# Replacements in a minibinder against Moraxella YcgN

The target is a YcgN family cysteine cluster protein from Moraxella.

Target sequence: MISDEMRPRFWENYCLDELTDAEWEALCDGCGACCLVKFLDDDDAKYTEYTDVACQLLNTKTGHCQNYAERQRFVPDCIRLTAQMMPQMLWLPRHCAYKRLYLGQGLPAWHRLLKGTQNHGAGFAKVSVAGRCVSELGMSDADIERRVVKWVKP

Starting binder sequence: FEMSPAEREILERFKELRQRAKAAAAARGDRRAAKRFRLNRMLRALSEVPDDAFSPLYDLMMEYYRSQ

Modelled complex:
Amino acid sequence: MISDEMRPRFWENYCLDELTDAEWEALCDGCGACCLVKFLDDDDAKYTEYTDVACQLLNTKTGHCQNYAERQRFVPDCIRLTAQMMPQMLWLPRHCAYKRLYLGQGLPAWHRLLKGTQNHGAGFAKVSVAGRCVSELGMSDADIERRVVKWVKP
Amino acid sequence: FEMSPAEREILERFKELRQRAKAAAAARGDRRAAKRFRLNRMLRALSEVPDDAFSPLYDLMMEYYRSQ
């Protein structure tokens, strides 16, 4: 990660495929929603059904991945988003910086990059999975099917 | 889009996973579960493809899924 490549207001001055690795990683708000088990809807993938069941590496109290750098060694389903993938990633939550910027939208008003702070503004608590999910460990497929939620908004 | 043999194997494995999940749900009488598939498993199948193959292969998987 190259920490000295954070250009001023990079989220509005450059295309997603022009961002440095540091800029790209800084866009992620840490909400944890992409780590939830989610189902394809056979009518429209845009309306993917989310559950409140989180992958085993997600810390359910913080909403953060416990082994982010090595996540594919422990959870091989974890995918690294790239700018090239974005046309197929519209299942991401509507607040997700990657999705919003791909769609020509700005960062959410609470985003720490806009505030110039280390922490997000107050609106982040409404989208974070912290304290709102359970681990997939020990759950059957039928158990997971019963935990579809509506509070994650694609 | 011209698939490599490795990419074709990934697509065929996805089709197998979809068929197994559908059959298992049907065997327990769960009509809603038979129409679902874990997106996480689809993304897992794609996890090792080159960047330029991701989008076309994703689209083929979705085409197959929607034809069910």

All structures and binding changes described here come from computer prediction, and none is measured.

## Step 1: K35A, R36L, R44N

What do K35A, R36L and R44N do to the starting binder?

Prediction: The variant is predicted to bind far worse, with no reliable placement on the target. In the starting design, binder R36 lies against target F39 and forms salt bridges with E49 and E145, which leucine cannot make. R44 rests on target D77, while K35 only grazes the target. Losing R36 is a plausible cause, though the replacements are not tested separately.

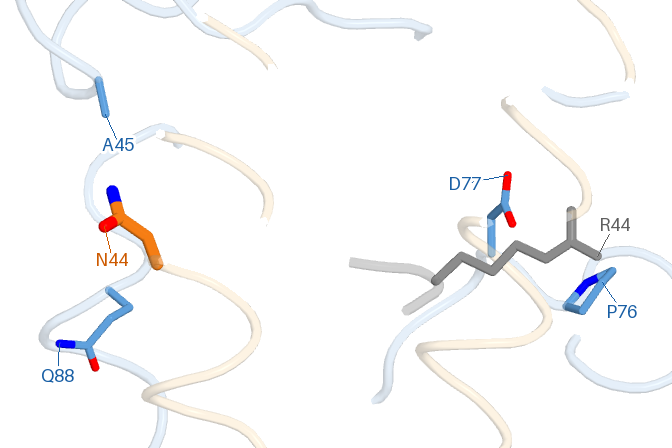
R44N, overlaid on the earlier pose near target P76 and D77, with the old side chain gray, the new one orange and target residues blue. Here and below, any dashes link polar atoms that lie close in one sampled model; the text counts only contacts that most of the models share.

## Step 2: S55Q, M62S

How does the binder fare with S55Q and M62S in its fourth helix?

Prediction: The pair is expected to hurt badly, and the model finds no convincing complex. Binder S55 starts out hydrogen bonded to target Q88 and the Q84 backbone, and M62 covers target L40. Glutamine needs more room and serine offers little nonpolar surface, so either could contribute.

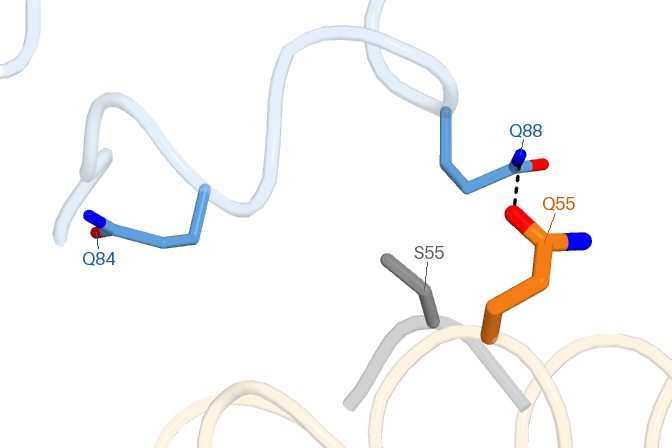
S55Q beside target Q84 and Q88.

## Step 3: K35R, D59N

What follows from K35R and D59N?

Prediction: Predicted binding is about unchanged, so the starting design stays. Binder R35 skims target L40 and D42 just as the lysine does. Binder N59 loses the aspartate's hydrogen bond to target Q88, and S55 loses its bond to Q88 too, suggesting that these bonds add little.

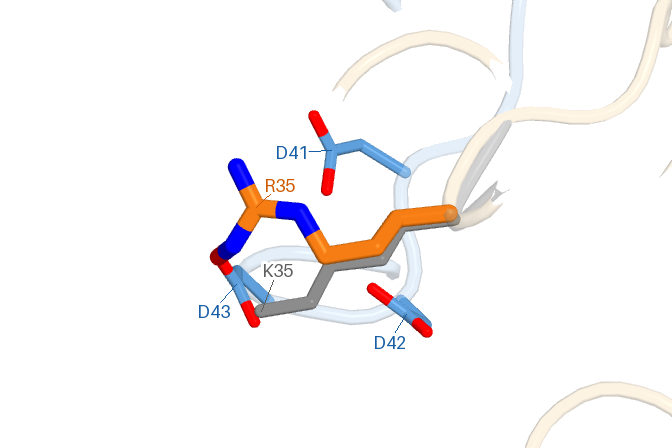
K35R near target D41, D42 and D43.

## Step 4: R44Q, F54I, S55N

What is the effect of R44Q, F54I and S55N?

Prediction: The result is a predicted loss. Binder Q44 still rests on target D77, N55 hydrogen bonds to target Q88, and L43 gains contact with target M89. However, the ring of binder F54 covers target I79, M85 and M89, whereas isoleucine only brushes M85 and Q88. This nonpolar patch may need the larger side chain.

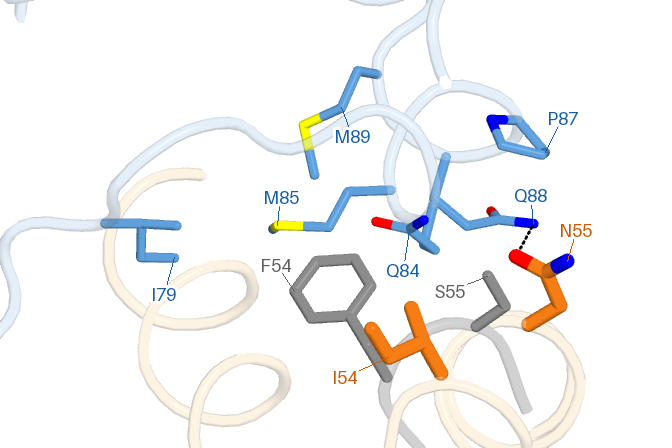
F54I and S55N among target I79, M85, Q88 and M89.

## Step 5: L43Q, R44H

What happens with L43Q and R44H in the third helix?

Prediction: They are predicted to destabilize the complex greatly, leaving the binder's position uncertain. Binder L43 sits against target W91, and R44 against target D77. Polar glutamine probably suits the tryptophan less well, and histidine lacks arginine's reach and dependable charge.

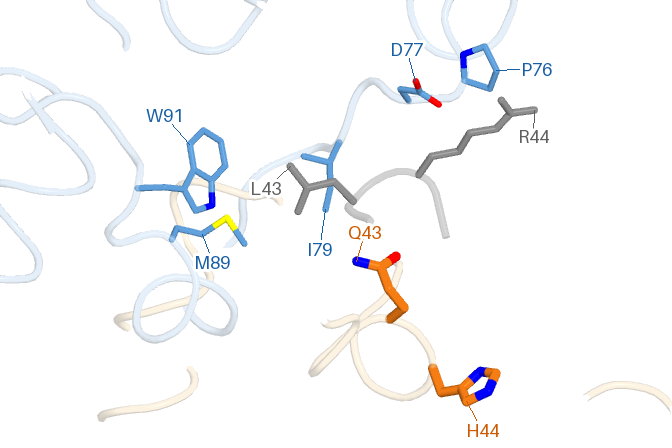
L43Q and R44H, overlaid on the earlier pose near target D77 and W91.

## Step 6: L39I, N40F, F54Y

How do L39I, N40F and F54Y affect binding?

Prediction: A large loss is predicted, and no trustworthy arrangement emerges. Binder N40 hydrogen bonds to the backbone of target L36 and K38, which a phenylalanine side chain cannot do. The other replacements alter the branching of binder L39, next to target W91, and add a hydroxyl to the ring facing target I79, M85 and M89. Their shares of the loss are unknown.

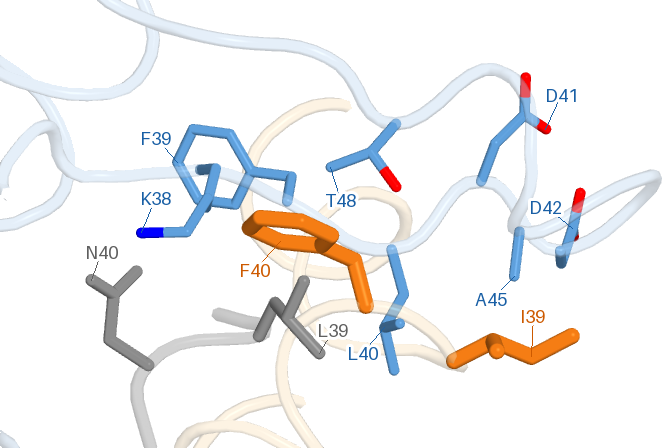
N40F and L39I, overlaid on the earlier pose near target K38, F39 and L40.

## Step 7: R38N, S55A, Y65A

What comes of R38N, S55A and Y65A?

Prediction: The variant is predicted to bind better and becomes the best design so far, carrying all three forward. Binder N38 still touches target F39 but gives up the salt bridge to D141. Binder A55 loses serine's hydrogen bonds, and A65 loses tyrosine's hold on target L40, D41 and D42.

Meanwhile, binder R36 gains a hydrogen bond to the target E145 backbone, and N40 gains contact with target V37 and another bond to K38. Smaller side chains may let these neighbors settle, but no single replacement can be credited.

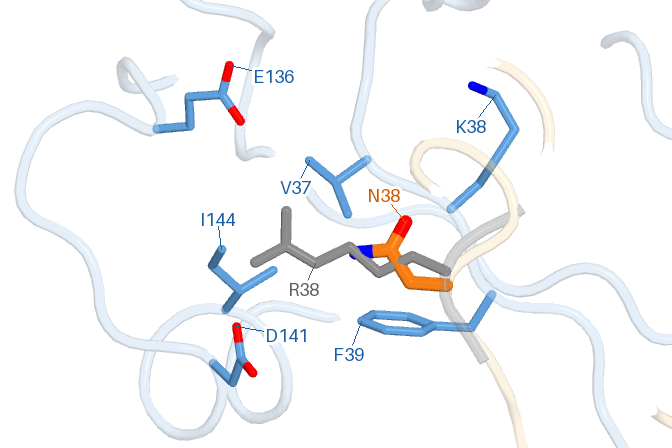
R38N near target V37, F39 and D141.

## Step 8: F37Y, Y58I

What do F37Y and Y58I do to the best design so far?

Prediction: They are expected to hurt greatly. Binder Y37 keeps the backbone pairing and packing with target L40, but I58 loses tyrosine's contact with target Q88, including the bond to its backbone. The binder shifts, and its contacts from A33 to target E145, N40 to L36 and L43 to W91 disappear. Position 58 looks the likelier source.

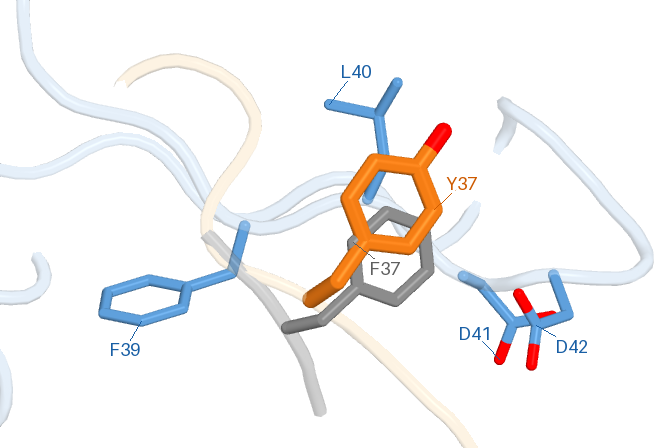
F37Y beside target F39, L40 and D41.

## Step 9: N38Q, N40I

What changes with N38Q and N40I?

Prediction: The design is predicted to bind much worse. Binder Q38 adds a hydrogen bond to target D141, but I40 merely leans on target D77, losing asparagine's bonds to L36, K38 and D77. Binder R36 also lets go of the target E145 backbone. The new bond apparently cannot make up for those lost.

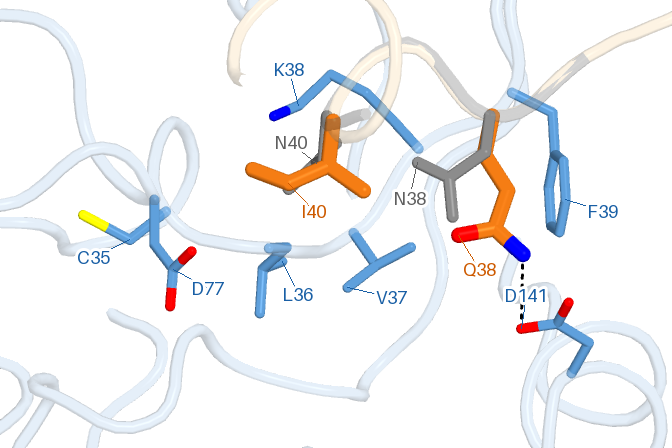
N40I and N38Q near target L36, K38, D77 and D141.

## Step 10: L39I, N40Q, A55P

How does the design respond to L39I, N40Q and A55P?

Prediction: This brings a large predicted loss. Binder I39 keeps its backbone pairing with target K38, and P55 stays at the fringe of the interface. Binder Q40 still bonds to target K38, but no longer to the backbone there or at L36, so asparagine's shorter length probably matters. Binder A33 and R36 also lose some of their hold on target E145.

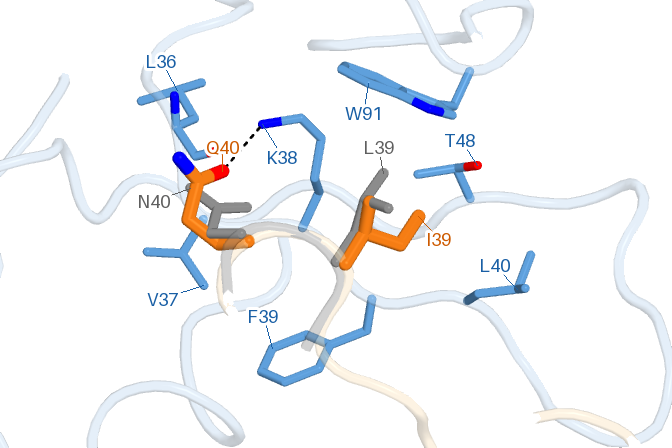
N40Q and L39I near target L36, K38, L40 and W91.

## Step 11: D52S, M62V

Where do D52S and M62V lead?

Prediction: They are predicted to stabilize the complex, and both are kept in the new best design so far. Binder position 52 has no lasting target contact before or after, and V62 touches target A45 where methionine touches L40. Removing a negative charge may suit this acidic target, but the contacts do not clearly explain the gain.

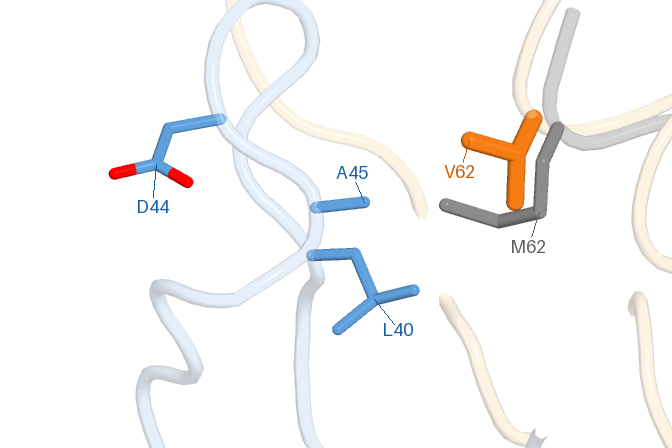
M62V near target L40, D44 and A45.

## Step 12: R36I, N40E, Y58H

What results from R36I, N40E and Y58H?

Prediction: Predicted binding falls sharply, with no dependable pose. Isoleucine cannot form binder R36's salt bridges to target E49 and E145. Glutamate lacks the hydrogen bond donor that binder N40 offers the target backbone, and histidine is shorter than the Y58 that reaches target Q88. Any of these could be responsible.

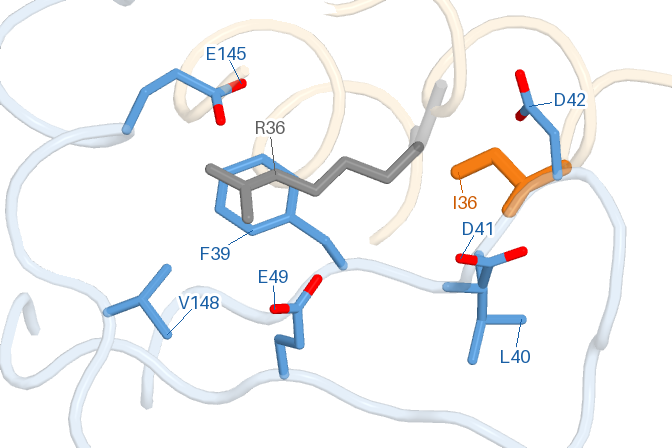
R36I, overlaid on the earlier pose near target F39, E49 and E145.

## Step 13: L43M, Y58F, R66E

How do L43M, Y58F and R66E play out?

Prediction: The variant is predicted to bind worse. Binder M43 keeps target W91 and also reaches I79 and M89, while E66 gains a bond to the target A45 backbone. Binder F58 still lies on target Q88 but has no hydroxyl to bond with its backbone. That loss, or the added negative charge, may outweigh the new contacts.

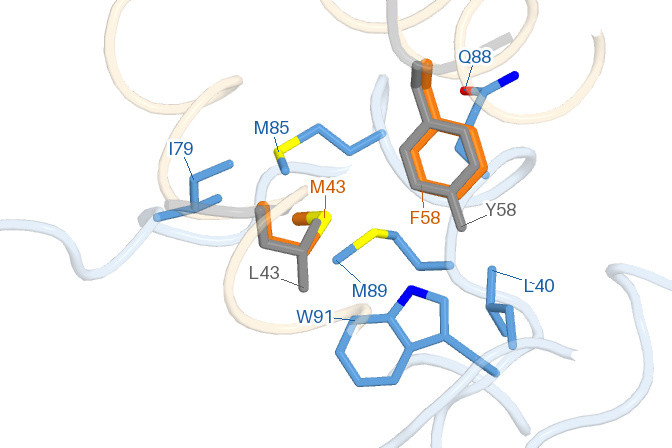
L43M and Y58F among target I79, Q88, M89 and W91.

## Step 14: R28Y, R32A

What do R28Y and R32A mean for the complex?

Prediction: They are expected to hurt considerably. Binder R28 touches target A142 and R32 forms salt bridges with target D41 and E49, but neither new residue keeps a stable contact. Binder A33, K35 and R36 lose contacts too, and new ones from V62 and R66 do not appear to compensate.

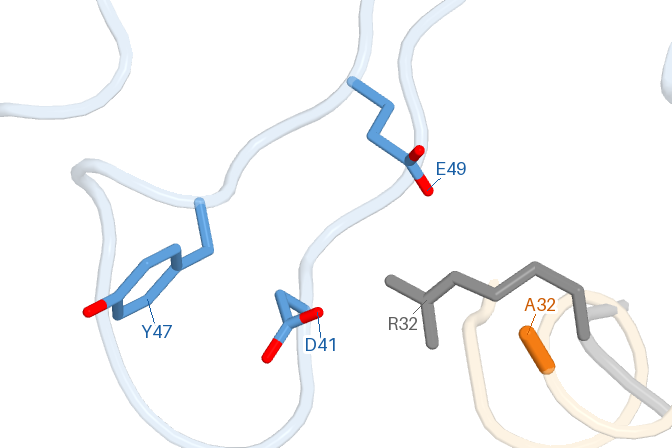
R32A near target D41, Y47 and E49.

## Step 15: R32Y, F37D

What happens with R32Y and F37D?

Prediction: The pair is predicted to destabilize the complex severely. Binder Y32 cannot replace the salt bridges to target D41 and E49. Binder D37 keeps its backbone pairing with target L40, but loses the ring's packing and puts a negative charge near target D42. Binder R36 also loses its salt bridge to target E145. Both replacements plausibly spoil the charge match.

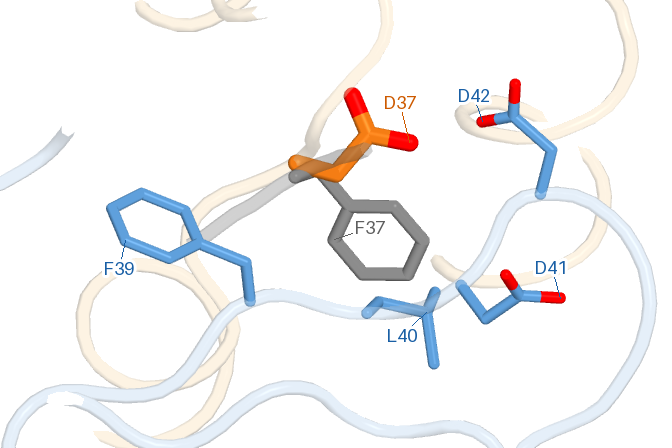
F37D near target L40, D41 and D42.

## Step 16: R32G, K35I

How does the binder fare with R32G and K35I?

Prediction: A large loss is predicted. Binder G32 has no side chain to reach target D41 and E49, and I35 rests on target D42 without the earlier backbone pairing. Binder R44 gains a salt bridge to target E136, but contacts with A142 and E145 are lost. Every variant lacking R32 fares poorly, which suggests it matters, although it is never changed alone.

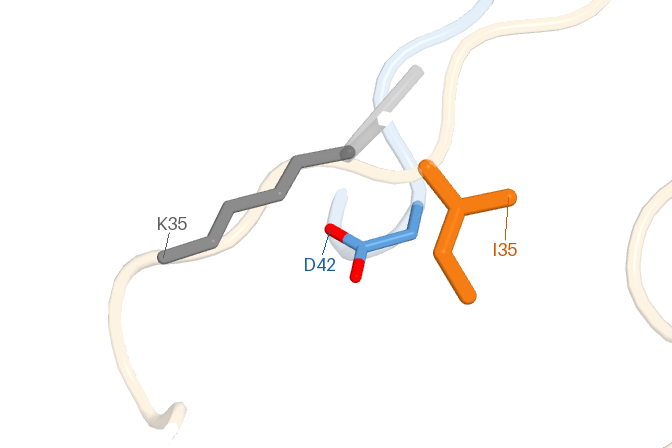
K35I beside target D42.

## The resulting design

The best design overall comes from step 11. It carries R38N, D52S, S55A, M62V and Y65A, and is predicted to bind far better than the start, with a confidently modelled interface.

Final binder sequence: FEMSPAEREILERFKELRQRAKAAAAARGDRRAAKRFNLNRMLRALSEVPDSAFAPLYDLMVEYARSQ

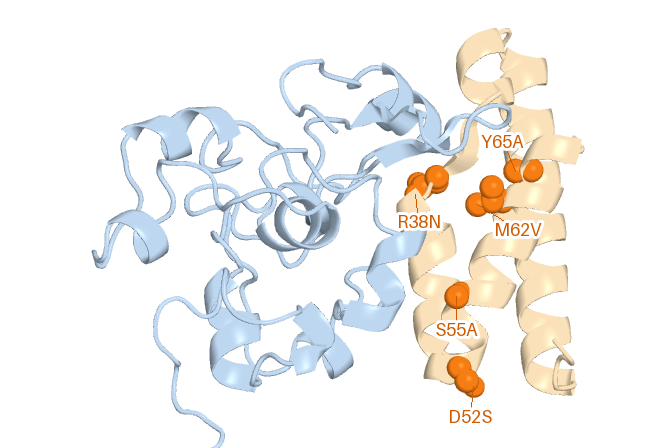
The whole final complex, with the target pale blue, the binder pale orange and the side chains that differ from the start as orange spheres.

## What this target wants from a binder

Since every step combines replacements, preferences at single positions are inferences. The predictions favor arginines at binder positions 32 and 36, facing target D41, E49 and E145. Binder K35, F37 and L39 pair through their backbones with target D42, L40 and K38, and asparagine at binder position 40 has the length and donor group to reach the backbone of target L36 and K38.

They also favor nonpolar side chains at binder L39 and L43 against target W91, phenylalanine at 54 over target I79, M85 and M89, and tyrosine at 58, whose hydroxyl can reach the target Q88 backbone. Smaller side chains are accommodated at binder positions 38, 55, 62 and 65.

The predictions argue against removing R32 or R36, replacing N40, shrinking the aromatic residues at 54 and 58, or placing negative charge beside target D42. New contacts elsewhere do not appear to repay those losses.